A tryptophan on a loop, offering both a broad aromatic face and a backbone free to hydrogen bond, marks this site on the DUF192 domain-containing protein from Nitrosomonadaceae.

Target sequence: MLRSLSIAIFVLLLPAQACADTPAPPPVITLRILDHTLTAEIAHTPAAREKGLMHRSALEQNRGMLFIFPTVDIYGMWMLNTAIPLSVAFLDEQGIILNIANMAPFSTVPHYSAKPAKYALEMNLGWFTEKGITVGHQAHGLDQAPVAE

The binder is a 70-residue minibinder with an N-terminal loop and two helices.

Starting sequence: QLAPWVDNPTEETYEILEKSYEEEKKEYEEKKASGESSEEELEEMEINLKLMKKQLELMKEKLEKQEAQQ

Structure prediction before any mutation:
């Protein structure tokens, strides 16, 4: 009589707690201007708008930041503590580009919207020109944007 | 990043912007005198300088109110 010895392997599967230990990623929005798609980090709070892209070493291709202002007004953007060369497009409430400015790293000379703006979109320097994007073109996808605080 | 003129000025950000204003104003006067710049470029610089000055005035007013309340 040979009885096979059954080894019960007790495998303790520890629950994955990666969600509890992992910080939430920054909120992002997908926008489209002409036939060009971009992914923007969202700056809709006072702290996020003040910080912007400070202390960043690079932006990936077709990545940027969408600033969402609490009111439609003339806004200035500057490059305090900002090493990445940027272009900014100021947008009205419909996402129409009002003006585009090129911003030198670390410059504290503000670049103002030409008209009252609701949004500013920062991309790598020259991104708008490279894509053939200019004043009067429209950013689509803003209906998914959060309300500014 | 948003320039901090609307919500929360500090003496440091005021001094930084004031220095930038004086440097930009000097550059404008030099370009105007040299004749190297287009009328359109000079008009754009003039508009920007007016906005910077307005921003500095608003920041100063807020800073003075903050100091008077302490």
């Amino acid at each position: 009589m040979l009885r096979s010895l059954s080894i019960a392997i007790f495998v303790l599967l520890l629950p994955a707690q990666a969600c509890a230990d992992t910080p939430a990623p920054p909120p992002v929005i997908t926008l489209r201007i002409l036939d060009h798609t971009l992914t923007a980090e969202i700056a809709h709070t006072p702290a996020a708008r003040e910080k912007g892209l400070m202390h960043r070493s690079a932006l990936e291709q077709n990545r940027g930041m969408l600033f969402i202002f609490p009111t439609v007004d003339i806004y200035g953007m500057w490059m305090l503590n900002t090493a990445i060369p940027l272009s900014v497009a100021f947008l009205d409430e419909q996402g129409i580009i009002l003006n585009i400015a090129n911003m030198a790293p670390f410059s504290t000379v503000p670049h103002y919207s030409a008209k009252p703006a609701k949004y500013a979109l920062e991309m790598n320097l020259g991104w708008f020109t490279e894509k053939g994007i200019t004043v009067g073109h429209q950013a689509h996808g803003l209906d998914q944007a959060p309300v500014a605080e | 990043q948003l320039a901090p003129w609307v919500d929360n000025p500090t003496e440091e950000t005021y001094e930084i912007l004031e220095k930038s204003y004086e440097e930009e104003k000097k550059e404008y006067e030099e370009k105007k005198a040299s004749g190297e710049s287009s009328e359109e470029e000079l008009e754009e610089m003039e508009i920007n300088l007016k906005l910077m000055k307005k921003q500095l005035e608003l920041m100063k007013e807020k800073l003075e109110k903050q100091e008077a309340q302490q």

All structures and binding effects here are computed, not measured.

At the start, the binder's loop lies against target W78, its first helix meets target T108, V109 and P110, and its second helix meets target Y112. Each design modifies the template, meaning the best design so far. Residues belong to the binder unless marked as the target's.

## Design 1

Would S20A, N48H and Q55R likely compromise the binder's hold?

Result: Yes, severely, by prediction. In the template, S20, N48 and Q55 hydrogen bond to target T108, P110 and Y112, respectively. Alanine lacks serine's hydroxyl, but the variant cannot be placed reliably, so the cause is uncertain.

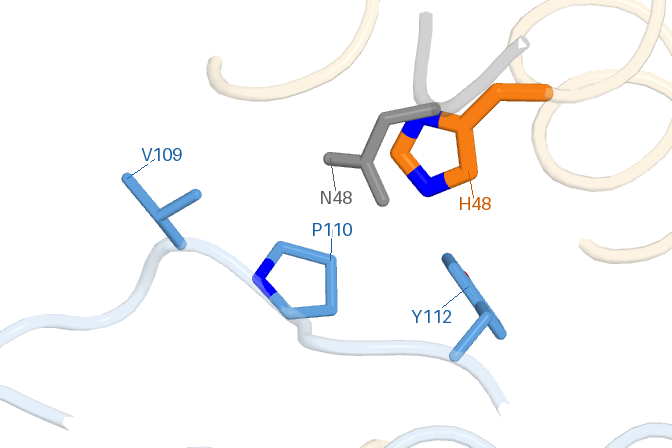
N48H beside target V109, P110 and Y112, with the old side chain gray, the new orange and the target's residues blue. Only one of the repeated predictions is pictured each time, with dashes for its possible hydrogen bonds; the text follows the consensus of the predictions, so the two can differ.

## Design 2

Sort A3F with E39S into a predicted bin: stronger binder, weaker binder, or no change?

Result: Much weaker binder. F3 keeps alanine's contacts with target G76, W78 and P110, while W5 replaces P4 against target W78. Position 39 makes no lasting contact, suggesting that the bulky ring unsettles the loop.

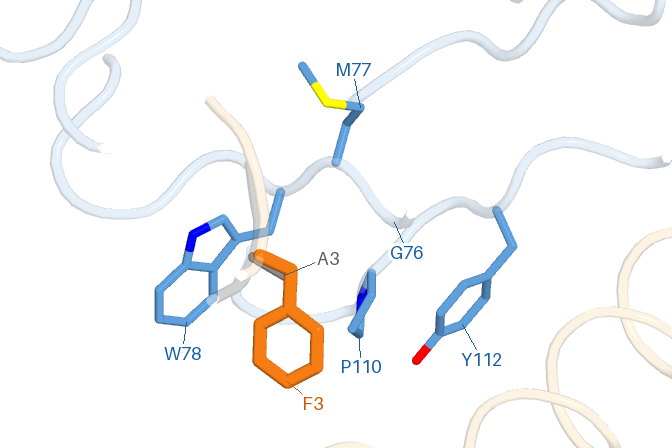
A3F near target G76, W78 and P110.

## Design 3

Up, down, or flat: modelled binding after L2I, A3L and M52F?

Result: Down. I2 keeps leucine's partners, L3 additionally reaches target Y112, and F52 loses target V109. The rigid ring may fit less well than flexible methionine, though its effect is not isolated.

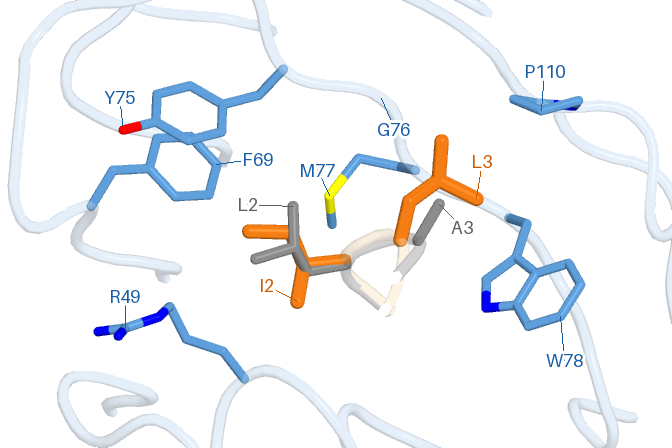
L2I and A3L near target R49, F69 and W78.

## Design 4

How do I16W and L17V alter the predicted interaction?

Result: It is greatly diminished. In the template, I16 rests against target W78 and T108, and L17 against target P110. Enlarging one and shortening its neighbour may spoil the helix's fit, but no dependable pose emerges.

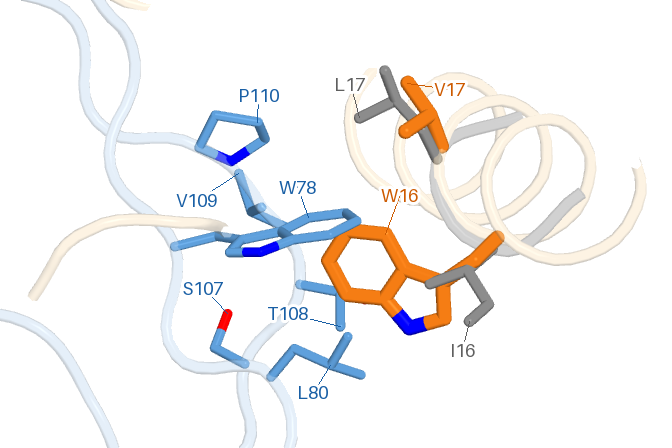
I16W and L17V laid onto the template's pose, near target W78, T108 and P110.

## Design 5

Quick check on L51Y with M52Y: expected gain, loss, or wash?

Result: A large loss. L51 and M52 together cover target I74, V109, P110 and Y112. Tyrosines may be too bulky for this largely nonpolar patch, although the variant's placement is unresolved.

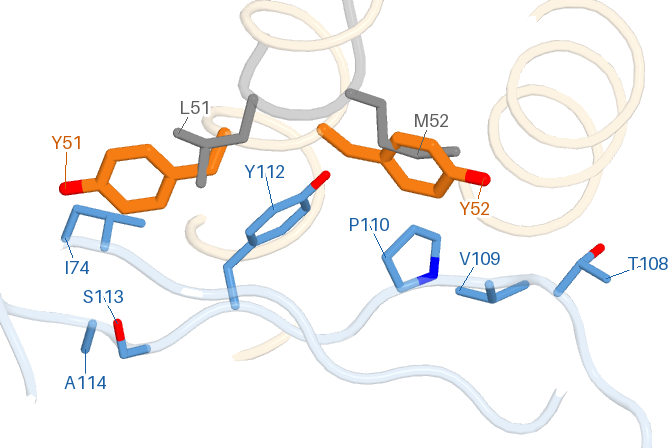
L51Y and M52Y near target I74, P110 and Y112.

## Design 6

Consider A3L with Q55H. Does the pair raise, lower, or preserve predicted binding?

Result: Raises it, and this becomes the template. L3 keeps the backbone hydrogen bond to target G76 and extends to target Y112. H55 retains glutamine's hydrogen bond to that tyrosine and also lies against it. Elsewhere, V6 and D7 gain contacts while N48 loses its hydrogen bond. Fuller burial of the tyrosine plausibly helps, though A3L also appears in the losing Design 3.

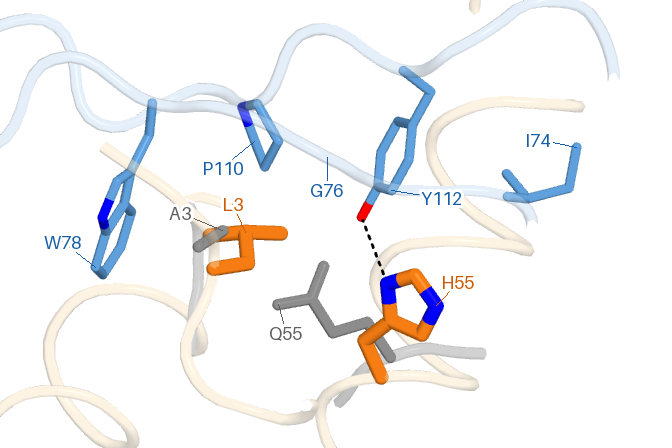
A3L and Q55H near target G76, W78 and Y112.

## Design 7

Would Q1W with L2Y likely compromise the binder's hold?

Result: Yes, it would probably loosen. Q1 hydrogen bonds to target E50, W78 and E122, while L2 nestles among target R49, F69, Y75 and M77. Afterwards, W1 touches only target I74, and Y2 only target Y75. The rings seem too large for the original positions.

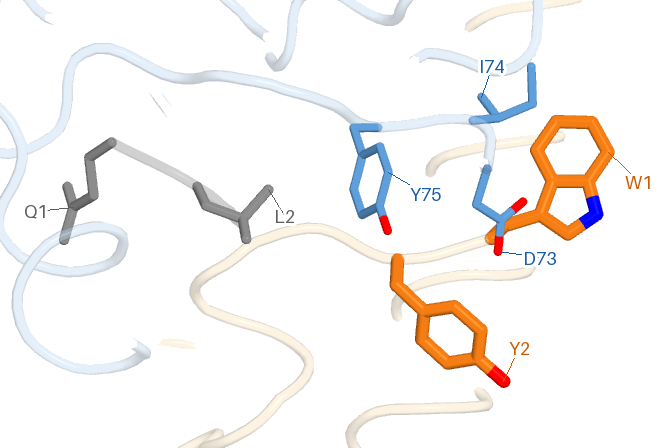
Q1W and L2Y near target D73, I74 and Y75, with the template laid onto the new pose.

## Design 8

Where do predictions sort D7N, I16V and S20V: stronger binder, weaker binder, or no change?

Result: Weaker binder. Neutral N7 trades the salt bridge with target R49 for a hydrogen bond to target D73. Shorter V16 loses target W78, L80 and T108, and V20 lacks the hydroxyl that bonds to target T108. The pose also shifts, so any of these could contribute.

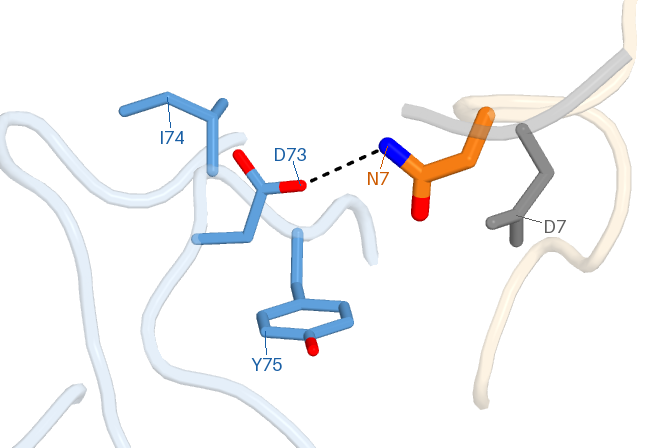
D7N near target D73, I74 and Y75, with the template laid onto the new pose.

## Design 9

Up, down, or flat: computed binding after V6L, S20T and E46K?

Result: Up, and all three carry forward. T20 still hydrogen bonds to target T108 and adds packing against target T108 and V109. L6 keeps valine's partners, target P70 and Y75, while position 46 stays off the interface. Threonine's combination of hydroxyl and methyl may help, but it is not tested alone.

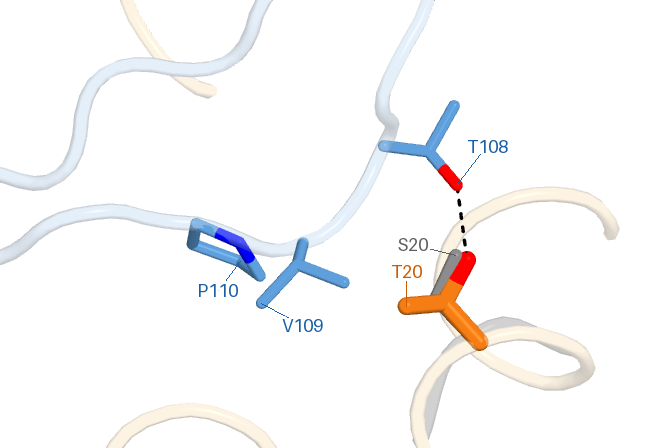
S20T near target T108, V109 and P110.

## Design 10

How do P4L, E24G and M52E alter the modelled interaction?

Result: It is sharply diminished. Position 4 moves from target W78 to target E50, and G24 loses target V109. E52 keeps methionine's contacts but puts charge against target P110 and Y112. Burying that charge may be costly, as may the flexibility from losing proline and adding glycine.

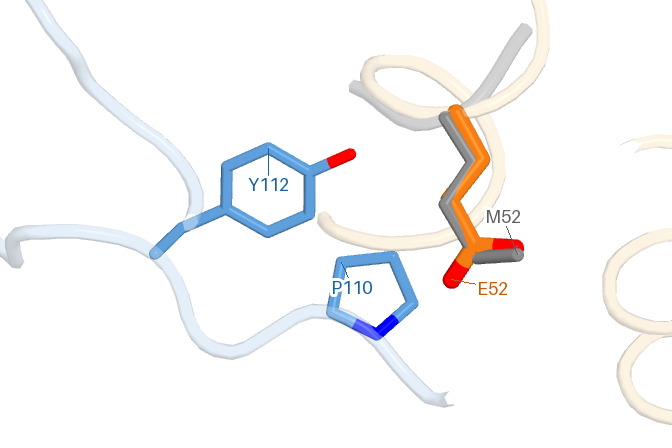
M52E near target P110 and Y112.

## Design 11

Quick check on Q1Y with H55I: predicted gain, loss, or wash?

Result: A heavy loss. In the template, Q1 hydrogen bonds to the backbone of target E50 and W78, and H55 to target Y112. Tyrosine may crowd the first site, and isoleucine's side chain cannot hydrogen bond, but the new pose is too uncertain to interpret.

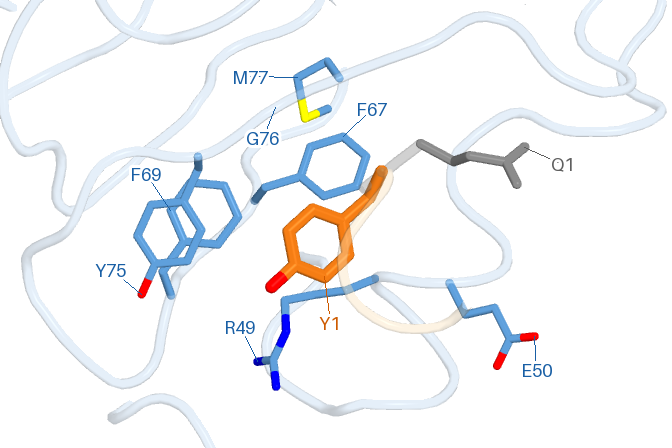
Q1Y near target R49, E50 and F69.

## Design 12

Consider D7E, N48L and K62E. Do they raise, lower, or preserve expected binding?

Result: They roughly preserve it, and the template stays. E7 maintains the salt bridge with target R49, L48 keeps target Y112 without asparagine's hydrogen bond, and position 62 has no stable contact. The pose shifts and Q1 loses hydrogen bonds, so the contacts do not readily explain the tie.

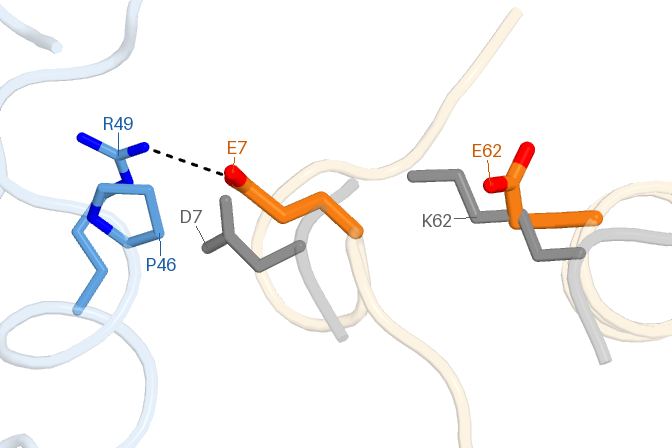
D7E and K62E, shown with target P46 and R49.

## Design 13

Would D7M, M52V and H55V likely compromise the binder's hold?

Result: Yes, probably by a wide margin. M7 forfeits the salt bridge with target R49, V52 no longer reaches target P110, and V55 touches target Y112 without hydrogen bonding. L3 also loses packing, so the damage may be cumulative.

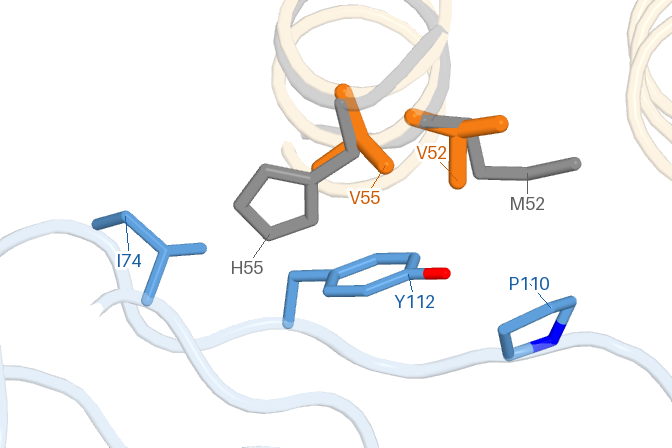
M52V and H55V near target I74, P110 and Y112, with the template laid onto the new pose.

## Design 14

Which predicted bin fits S37T, I47T and N48L: stronger binder, weaker binder, or no change?

Result: Stronger binder, and the new template. Positions 37 and 47 remain off the interface. L48 stays against target Y112 but gives up the hydrogen bond to target P110. Meanwhile, Q1 exchanges its bond to the backbone of target E50 for one to target L53. That rearrangement may help, but N48L also appears in the neutral Design 12, and the local contacts leave the gain unexplained.

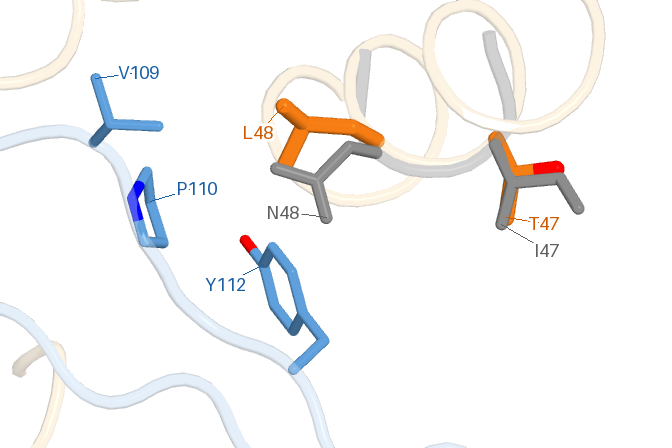
N48L and I47T, shown with target V109, P110 and Y112.

## Design 15

Up, down, or flat: predicted binding after L3E, P4E and L51K?

Result: Far down. The template's L3 lies against target W78, P110 and Y112, and L51 against target I74 and Y112, while P4 only grazes the target. Charges probably suit these nonpolar surfaces poorly, though no trustworthy pose shows how.

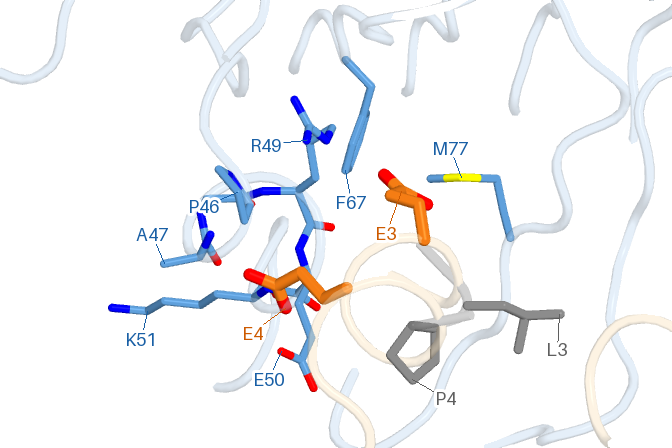
L3E and P4E laid onto the template's pose, near target R49, E50 and M77.

## Design 16

How do Q1I, W5L and T20S alter the computed interaction?

Result: It is diminished. I1 loses glutamine's bonds to target L53, W78 and E122, pairing instead with the backbone of target I74. Position 5 moves from target Y75 to target W78, and S20 bonds to target T108 without threonine's packing. Losing the polar anchor at position 1 may contribute.

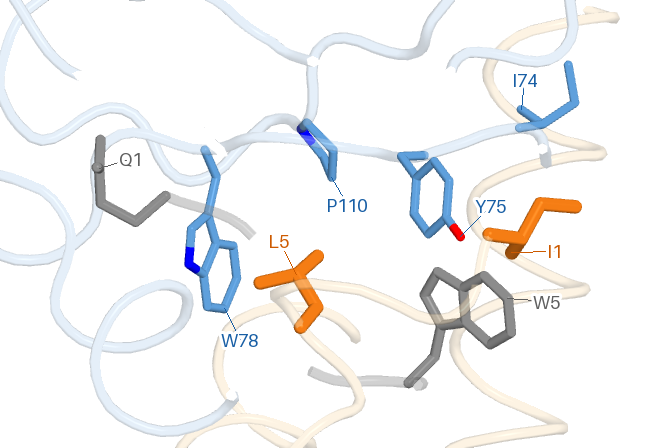
Q1I and W5L near target I74, Y75 and W78, with the template laid onto the new pose.

## Design 17

Quick check on L2F, L6G and T13S: modelled gain, loss, or wash?

Result: Loss. F2 leaves leucine's pocket around target F69 and M77, G6 loses target P70, and S13 only brushes target W78, which threonine rests against. As in Design 7, an aromatic ring at position 2 may not fit.

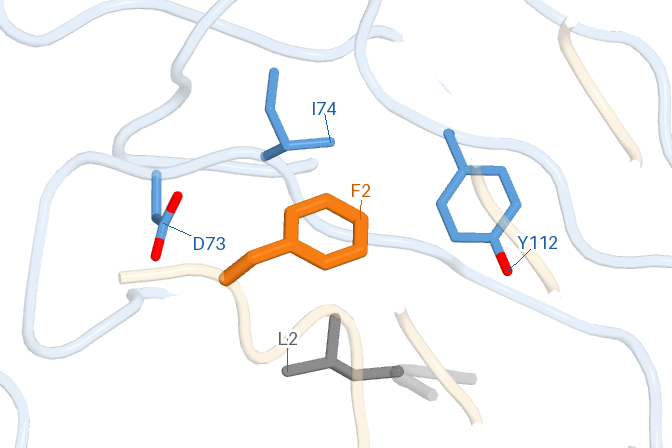
L2F, shown with target D73, I74 and Y112, with the template laid onto the new pose.

## Design 18

Consider L2V, L3V and T13Y. Do they raise, lower, or preserve predicted binding?

Result: They roughly preserve it, so the template stays. Both valines keep their backbone hydrogen bonds, and V2 remains in the pocket. V3 loses target Y112, while Y13 keeps target W78, reaches target L80 and hydrogen bonds to target E50. Gains and losses may cancel.

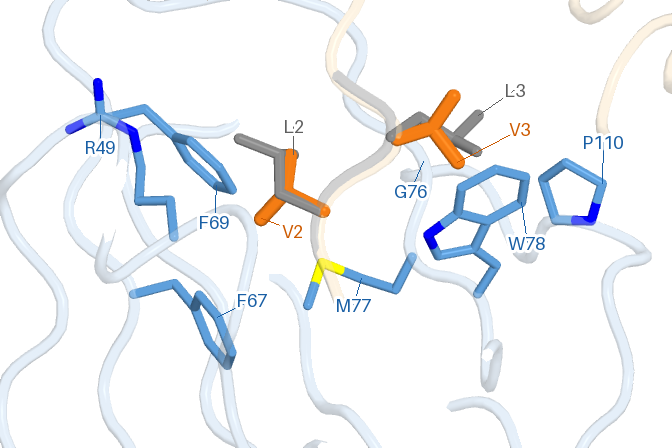
L2V and L3V near target R49, F69, G76 and W78.

## What the target wants

Design 14 is best overall and is predicted to bind far better than the start. It carries A3L, V6L, S20T, S37T, E46K, I47T, N48L and Q55H.

Final sequence: QLLPWLDNPTEETYEILEKTYEEEKKEYEEKKASGETSEEELEEMKTLLKLMKKHLELMKEKLEKQEAQQ

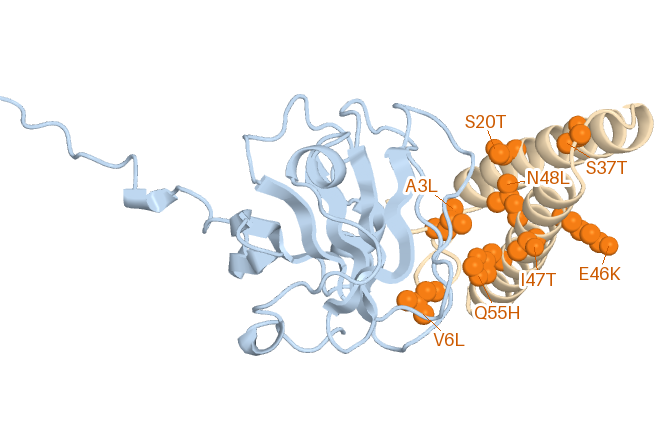
The final complex, with the target pale blue, the binder pale orange and substituted side chains as orange spheres.

Because substitutions come in groups, preferences at single positions are inferences. In the binder's loop, the predictions favor glutamine at position 1 for hydrogen bonding, and aliphatic residues at 2 and 3, whose backbones pair with target R49 and G76. An acid at 7 suits the charge of target R49.

On the helices, they favor I16 and L17 against target W78, and threonine at 20 beside target T108. Around target Y112, they favor nonpolar L48, L51 and M52, with H55 supplying both packing and a hydrogen bond. They disfavor aromatic rings at positions 1 to 3, charges at 3, 51 and 52, and purely nonpolar side chains at 1, 7, 20 and 55.